# Refining a nanobody against an Alistipes nitroreductase family protein

Target, a nitroreductase family protein from Alistipes: MGRRRHQPPRQDRLTAPSALALYPVRVYAFFAEGVYRYDARTHKLVRVLEGDRRKLTGMQDFVFAAPLNLVYLADRTVYEGRNIPAEHVRYLCGQDAAGYAENVNLYTAGHGLRSITRGSVPEAELLAALGLEPARWFVALAQTVGK

Starting nanobody (VHH): QVQLVESGGGSVQAGGSLRLSCAASGNTVDLIIRGWFRQAPGKEREGVAALFSIIGFPYYADSVKGRFTVSLDNAKNTVYLQMNSLKPEDTALYYCAAIGFKNVFFSLDASEYDYWGQGTQVTVSA

Co-folded model of the target and the binder:
Amino acid sequence: MGRRRHQPPRQDRLTAPSALALYPVRVYAFFAEGVYRYDARTHKLVRVLEGDRRKLTGMQDFVFAAPLNLVYLADRTVYEGRNIPAEHVRYLCGQDAAGYAENVNLYTAGHGLRSITRGSVPEAELLAALGLEPARWFVALAQTVGK
Amino acid sequence: QVQLVESGGGSVQAGGSLRLSCAASGNTVDLIIRGWFRQAPGKEREGVAALFSIIGFPYYADSVKGRFTVSLDNAKNTVYLQMNSLKPEDTALYYCAAIGFKNVFFSLDASEYDYWGQGTQVTVSA
């Protein structure tokens, strides 16, 4: 889908705007039953792991008990050939992830839920469980949603 | 209890548009997936669209992709189905449905949905 804004705003509201319109961030939802990734091409939540893997998304007991944990994983290869320093890539991905997280914050405020954005994730273990290469992927943000 | 109420059904000629609404009330804090289903006479109920409402990610059946749009108005706790370029085969009783926080499967499978509305009729004439 065309990402220039300019593109007549279509059915695009499901995603936050992306810096440079590159959309490096993939959203993973961790439930007690399993882990799902949103696939924008098919518009599906695809189950990628079975079972309770919420321990992979944080280091505190409230994370393990929360009904939903979101992890925003960024694909560095989206920036290949753009001559952007690695630190700036992380900054841009953090901005993109924060846009998604703010949509969640607005939803939770309107529905009597609570959400907490987090940076502390056992990243090596998380990426290994998902089969993702740490040279390519990193955690831009995590977010816990509960009652 | 969660209560879902559809509105906006009616009759329209092929090529026309309708917008269905689904207002939710009651203990709605837990609703994380909002879906639309339809059932034509003599057919099984089929999924049309769904929305992972917390982050606003939609899913559409192949038969409606590009013509229908699902959206959420948080302030009114109302989900909409905008139906454009309607065809006679879209004629059906349309239901809204929802999945609570305990159910973790995002799907157009009716058996996964916890709460259902009563339905609103959409009739598309040739």
């Amino acid at each position: 889908m065309g990402r220039r804004r300019h593109q007549p705003p279509r059915q695009d509201r499901l995603t936050a705007p992306s810096a440079l319109a590159l959309y490096p961030v993939r959203v993973y939802a961790f439930f007690a039953e399993g882990v799902y990734r949103y696939d924008a091409r098919t518009h599906k939540l695809v189950r990628v792991l079975e079972g309770d893997r919420r321990k992979l998304t944080g280091m505190q007991d409230f994370v393990f008990a929360a009904p939903l944990n979101l992890v925003y994983l960024a694909d560095r290869t989206v920036y290949e050939g753009r001559n952007i320093p690695a630190e700036h890539v992380r900054y841009l991905c953090g901005q993109d992830a924060a846009g998604y997280a703010e949509n969640v914050n607005l939803y939770t405020a309107g529905h009597g839920l609570r959400s907490i954005t987090r940076g502390s994730v056992p990243e090596a273990e998380l990426l290994a469980a998902l089969g993702l290469e740490p040279a390519r992927w990193f955690v831009a943000l995590a977010q816990t949603v509960g009652k | 209890q969660v209560q879902l109420v559809e509105s906006g059904g009616g009759s329209v000629q092929a090529g026309g548009s309708l917008r269905l609404s689904c207002a939710a009330s009651g203990n709605t804090v837990d609703l994380i997936i909002r879906g639309w289903f339809r059932q034509a006479p003599g057919k099984e109920r089929e999924g049309v669209a769904a929305l992972f409402s917390i982050i606003g990610f939609p899913y559409y059946a192949d038969s409606v992709k590009g013509r229908f749009t699902v959206s959420l108005d948080n302030a009114k706790n109302t989900v909409y189905l905008q139906m454009n370029s309607l065809k006679p085969e879209d004629t059906a009783l349309y239901y809204c449905a929802a999945i609570g926080f305990k159910n973790v499967f995002f799907s157009l499978d009716a058996s996964e949905y916890d709460y259902w509305g009563q339905g609103t009729q959409v009739t598309v004439s040739a």

The site combines target strand residues (V27, F31, Y36, Y38, L45, L68), a helix (V104, Y107, H111) and loop residues (P67, L113, K147). At the start, the binder's CDR1 sits by target L113 and K147, CDR2 spans the helix and strands, and CDR3 brings aromatic rings to the strands and loops.

Numbering is sequential along each chain, with no antibody scheme. Target residues are always labelled as such, and the rest are the binder's. All structures and binding effects here come from computation, not measurement.

## L31A, S53G and I55A

The L31A/S53G/I55A variant looks like a worse predicted binder than the starting design. Originally, S53 rests against target Y107 and hydrogen-bonds to it, the L31 backbone bonds to the same tyrosine, and I55 meets target V104. Losing the hydroxyl and trimming the isoleucine plausibly loosens the hold on the helix, but the variant has no reliable pose to confirm that.

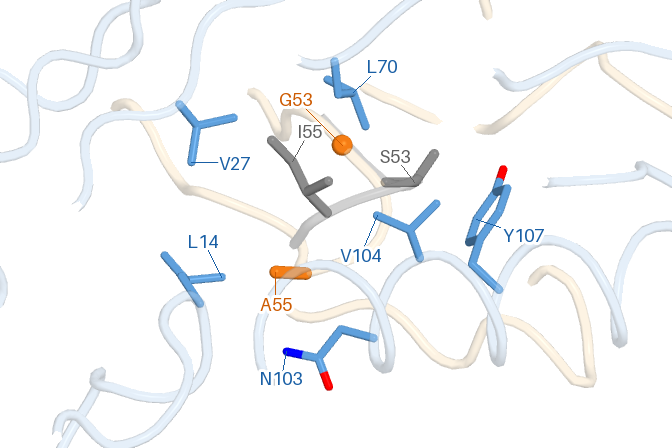
I55A and S53G laid onto the earlier pose near target V104 and Y107, with old side chains gray, new ones orange and target residues blue. These views use one predicted model apiece and draw its polar contacts as dashes; the text goes by what most predictions agree on, which may be fewer bonds.

## D30S, I54H and F101W

For D30S/I54H/F101W, predicted binding is lower. Serine cannot keep D30's salt bridge to target K147. Histidine brings polarity to where I54 lies among target L68, V104 and Y107, and tryptophan needs more room than F101 beside target P67, L68 and L113. Any of these could hurt, and the new placement is uncertain.

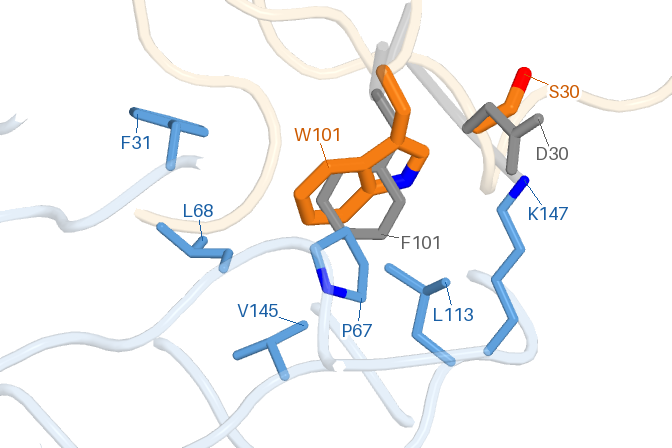
F101W and D30S laid onto the earlier pose, with target P67, L68, L113 and K147.

## L51K and F105L

Variant L51K/F105L, modelled against the target, shows a loss in affinity. L51 only grazes target L14, while F105 leans on target Y36. The added charge or the lost ring could be responsible, but without a dependable pose the cause stays open. The starting design remains the best so far.

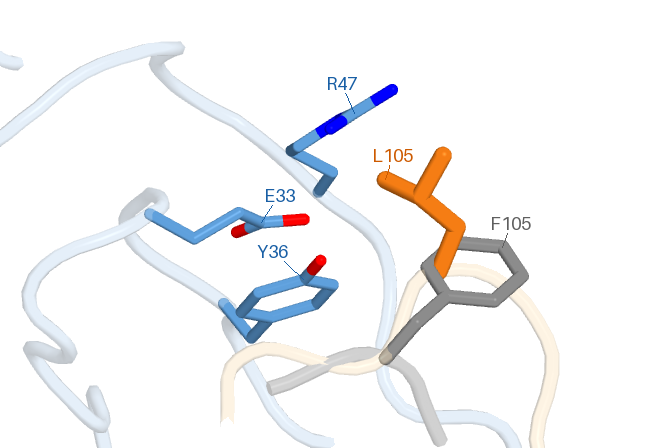
F105L laid onto the earlier pose, with target E33, Y36 and R47.

## V29S, G56N and K102E

In the V29S/G56N/K102E variant, predicted recognition of the target is better. V29 contacts target G112 and L113, whereas the smaller, polar S29 sits against target H111 and L113. Neither N56 nor E102 makes a lasting contact. Elsewhere, I55 gains target V27 and N74 loses target H111. Glutamate may suit the positive charge of target K147, but the contacts don't clearly explain the gain. All three changes carry forward.

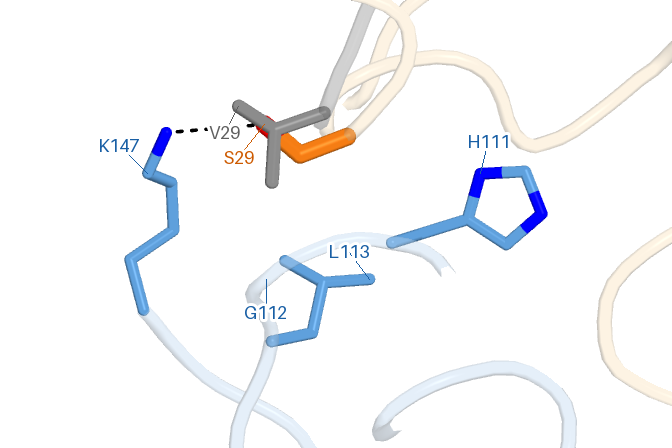
V29S with target H111, G112, L113 and K147.

## F57Y and F105D

With F57Y and F105D, the binder is predicted to bind more strongly than the best design so far. F57 lies against target V27, Y38 and Y100. In a shifted pose, Y57 meets target Y38, K44 and L45 and hydrogen-bonds to the backbone of that leucine, so tyrosine plausibly adds a polar anchor while keeping the ring.

F105 by now only brushes target E33 and R47, and D105 holds no contact. I55 loses target V27 and V104, and Y59 loses target H43. Both changes carry forward, though their effects can't be separated.

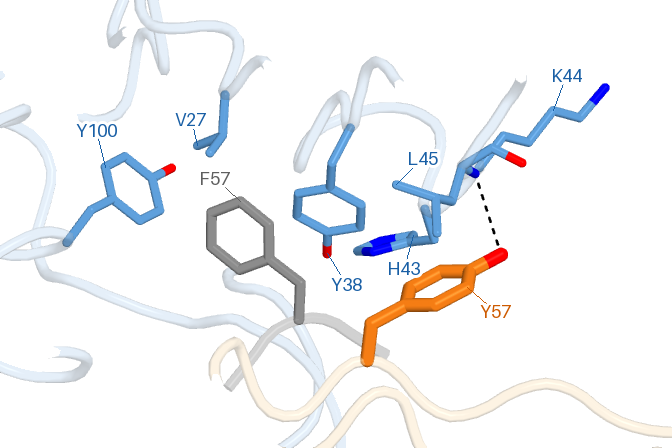
F57Y with target V27, Y38, K44, L45 and Y100.

## F101L and F106Y

The binding prediction for F101L/F106Y is a large loss. F101 nestles among target F31, P67, L68 and L113, and F106 against target F31, Y36 and L45. Leucine may underfill the first hydrophobic patch, and a hydroxyl may be awkward to bury in the second. The variant cannot be placed reliably, so both remain guesses.

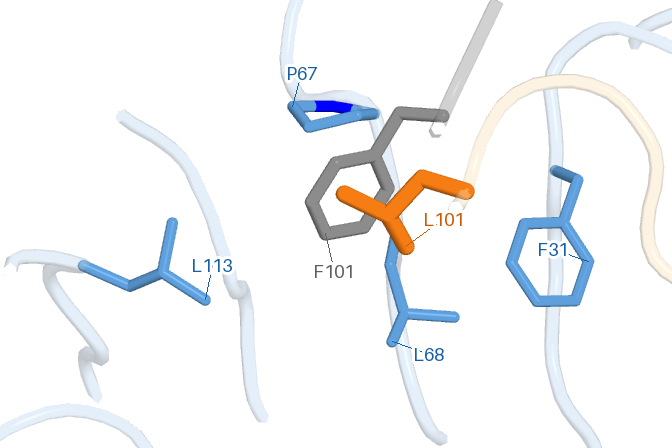
F101L with target F31, P67, L68 and L113.

## V104I and F106Y

The V104I/F106Y variant looks like a far worse predicted binder than the best design so far. Binder V104 and F106 both touch target F31, and each change adds just one heavy atom. That suggests little spare room around this target ring, although no trustworthy pose shows a clash.

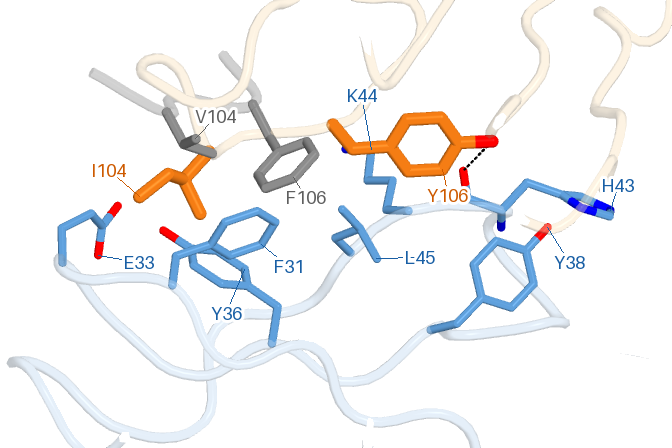
V104I and F106Y with target F31, E33, Y36 and L45.

## I32L and P58R

For I32L/P58R, predicted binding is much lower. L32 makes fuller contact with target F31 than I32 does, and neither residue at 58 holds a contact. However, the pose shifts: S29 leaves target L113 and L72 leaves target Y107, while N74 regains target H111. Proline restricts the backbone, so replacing it may unsettle CDR2.

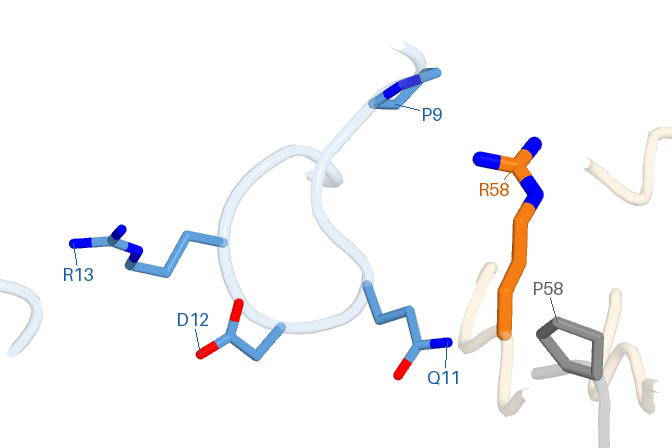
P58R with target P9, Q11, D12 and R13.

## N56Y and Y57S

Variant N56Y/Y57S, modelled against the target, shows a large loss in affinity. Y56 reaches target L14, but S57 keeps only target Y38, giving up target K44, L45 and the backbone hydrogen bond. The binder moves, again separating S29 from target L113 and L72 from target Y107. A ring at 56 apparently cannot stand in for one at 57.

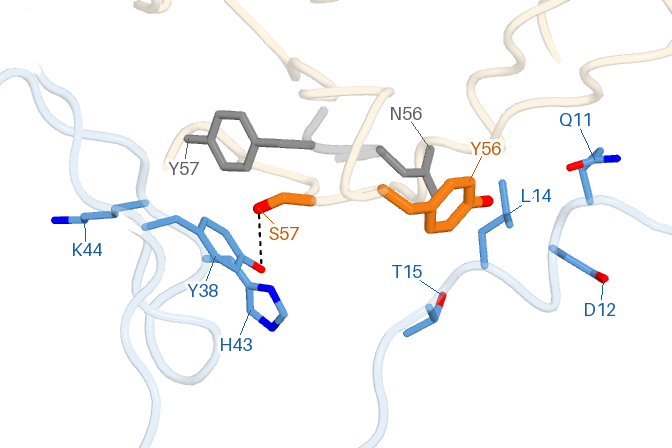
Y57S and N56Y with target L14, Y38, H43 and K44.

## L31N and F101V

In the L31N/F101V variant, predicted recognition is far poorer. L31 bonds to target Y107 through its backbone, which asparagine could in principle still do. Valine, though, is probably too short to cover F101's patch of target F31, P67, L68 and L113. No dependable pose emerges, and L31N may contribute too.

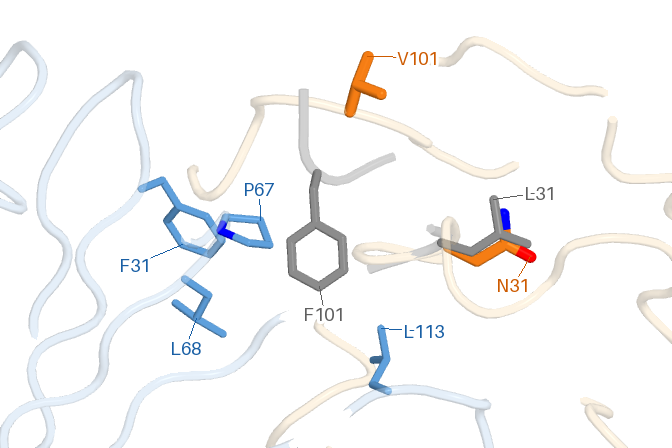
F101V and L31N laid onto the earlier pose, with target F31, P67, L68 and L113.

## I32Y and P58K

With I32Y and P58K, the binder is expected to bind much more weakly than the best design so far. I32 only skims target F31 and P58 has no stable partner, so lost contacts explain little. The new arrangement is uncertain, but tyrosine may crowd CDR1, or CDR2 may miss proline's rigidity.

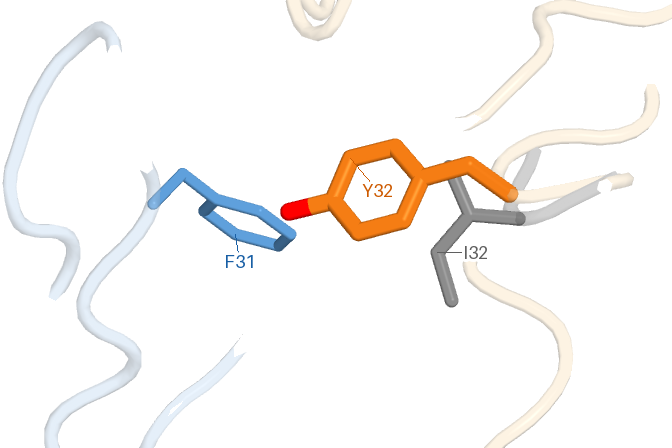
I32Y laid onto the earlier pose, with target F31.

## Y57V and F101L

The binding prediction for Y57V/F101L is a large loss. V57 retains target Y38 but loses target K44, L45 and the hydrogen bond. L101 retains target P67 but loses target F31, L68 and L113. The pose shifts, and S29 also leaves target L113. Both aliphatic replacements cover less of the site than the rings do, which likely explains the drop.

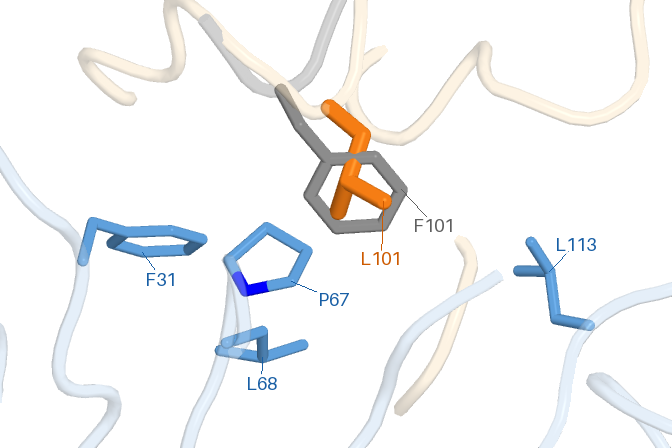
F101L with target F31, P67, L68 and L113.

## Y57I, V104I and F106Y

The Y57I/V104I/F106Y variant looks like a far worse predicted binder than the best design so far. It repeats the unfavorable pair of changes beside target F31 and also removes the tyrosine that bonds to the target L45 backbone. With its placement unresolved and that pair already costly, it says little about isoleucine at 57.

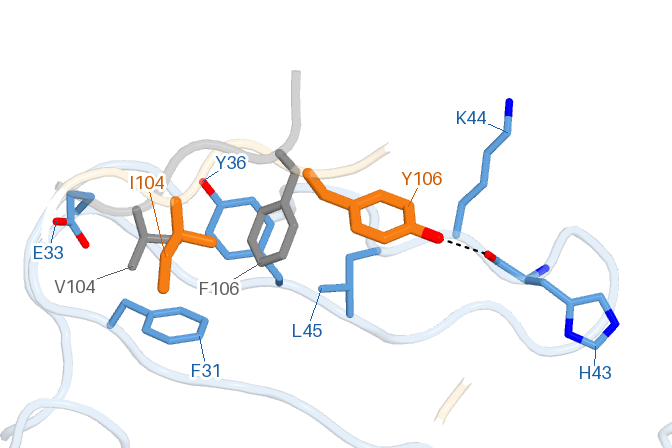
F106Y and V104I with target F31, Y36, K44 and L45.

## I54L and I55M

For I54L/I55M, predicted binding is higher. L54 keeps the same partners as I54: target L68, V104, Y107 and V145. Position 55 trades target Y38 for target V27, L70 and V104, suggesting that the longer, flexible methionine reaches further into the hydrophobic surface between strands and helix.

As the pose shifts, the P58 backbone bonds to target Y38, Y59 meets target L45 and Y60 meets target H43, while S29 loses target L113. Either change could drive this, and both carry forward.

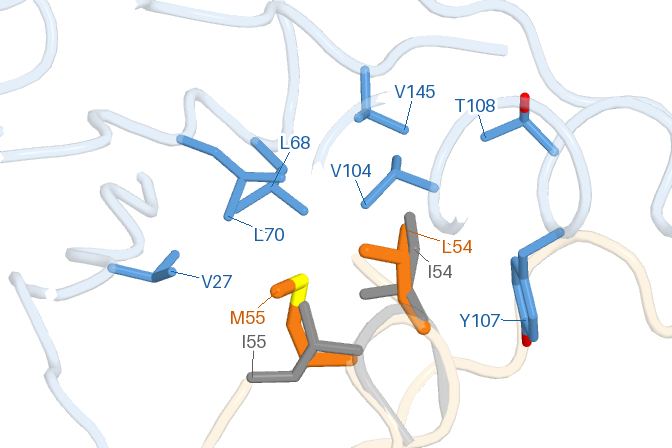
I54L and I55M with target V27, L68, L70, V104, Y107 and V145.

## F101L and V104I

Variant F101L/V104I, modelled against the target, shows a large loss in affinity. In the best design so far, F101 contacts target P67, L68, L113 and K147, while binder V104 touches target F31 and makes a backbone hydrogen bond to target E33. Shrinking one side chain and enlarging the other may unseat CDR3, though the resulting pose is too uncertain to tell.

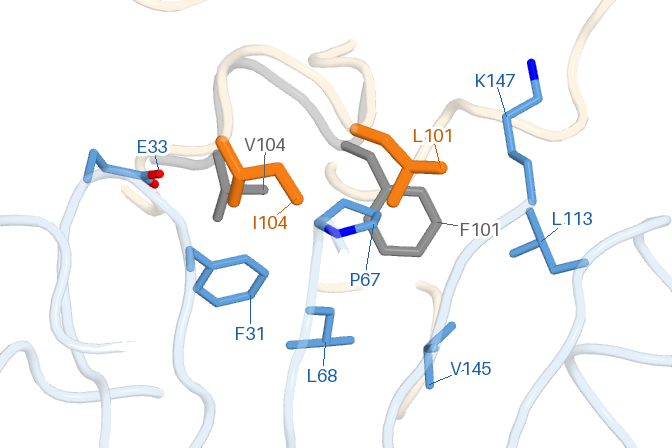
F101L and V104I with target F31, E33, P67, L68, L113 and K147.

## F101V and N103R

In the F101V/N103R variant, predicted recognition is far poorer. Binder N103 makes only glancing contact with target E33. Arginine could in principle pair with that glutamate, but there is no reliable pose to support this. Removing the F101 ring from its hydrophobic patch seems the likelier cause, given the other variants at that position.

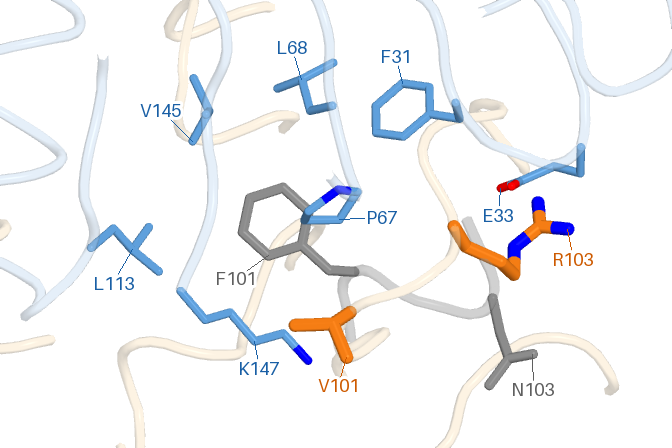
F101V and N103R laid onto the earlier pose, with target E33, P67, L68 and L113.

## The best design and what this target wants

The best design overall: QVQLVESGGGSVQAGGSLRLSCAASGNTSDLIIRGWFRQAPGKEREGVAALFSLMNYPYYADSVKGRFTVSLDNAKNTVYLQMNSLKPEDTALYYCAAIGFENVDFSLDASEYDYWGQGTQVTVSA

It carries V29S, I54L, I55M, G56N, F57Y, K102E and F105D. It is predicted to bind far better than the start, with moderate confidence in the modelled interface.

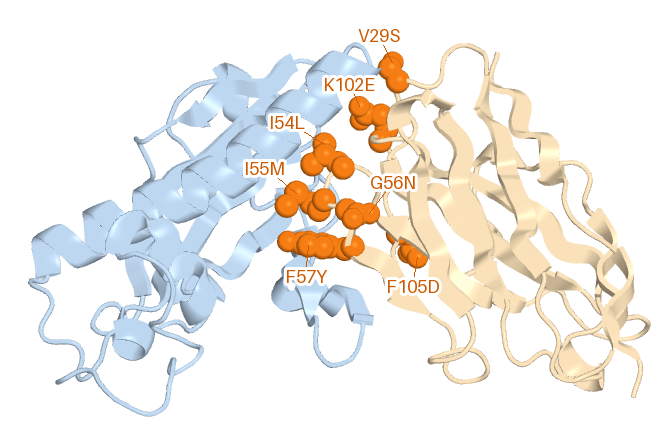
The whole final complex, with the target pale blue, the binder pale orange and side chains that differ from the start as orange spheres.

No change is tested alone, so these preferences are inferred from combinations. In CDR2, the predictions favor hydrophobic side chains with reach: leucine at 54 and methionine at 55, together covering target V27, L68, L70, V104 and Y107. They favor tyrosine at 57 against target Y38, although its hydrogen bond to target L45 is absent from the final model. In CDR3, they favor phenylalanine at 101 on target P67, L68 and L113, with valine at 104 and phenylalanine at 106 joining F52 around target F31.

The favored design surrounds this core with polar contacts. D30 and E102 form salt bridges with target K147, S53 hydrogen-bonds to target Y107, and framework N74 and K65 bond to target H111 and the target T42 backbone, respectively. Positions 29, 56 and 105 accept polar side chains.

The predictions argue against replacing F101 with anything tried, smaller or larger, and against enlarging binder V104 or F106, removing the ring at 57, trimming S53 and position 55, or swapping P58 for a basic residue alongside a change at 32.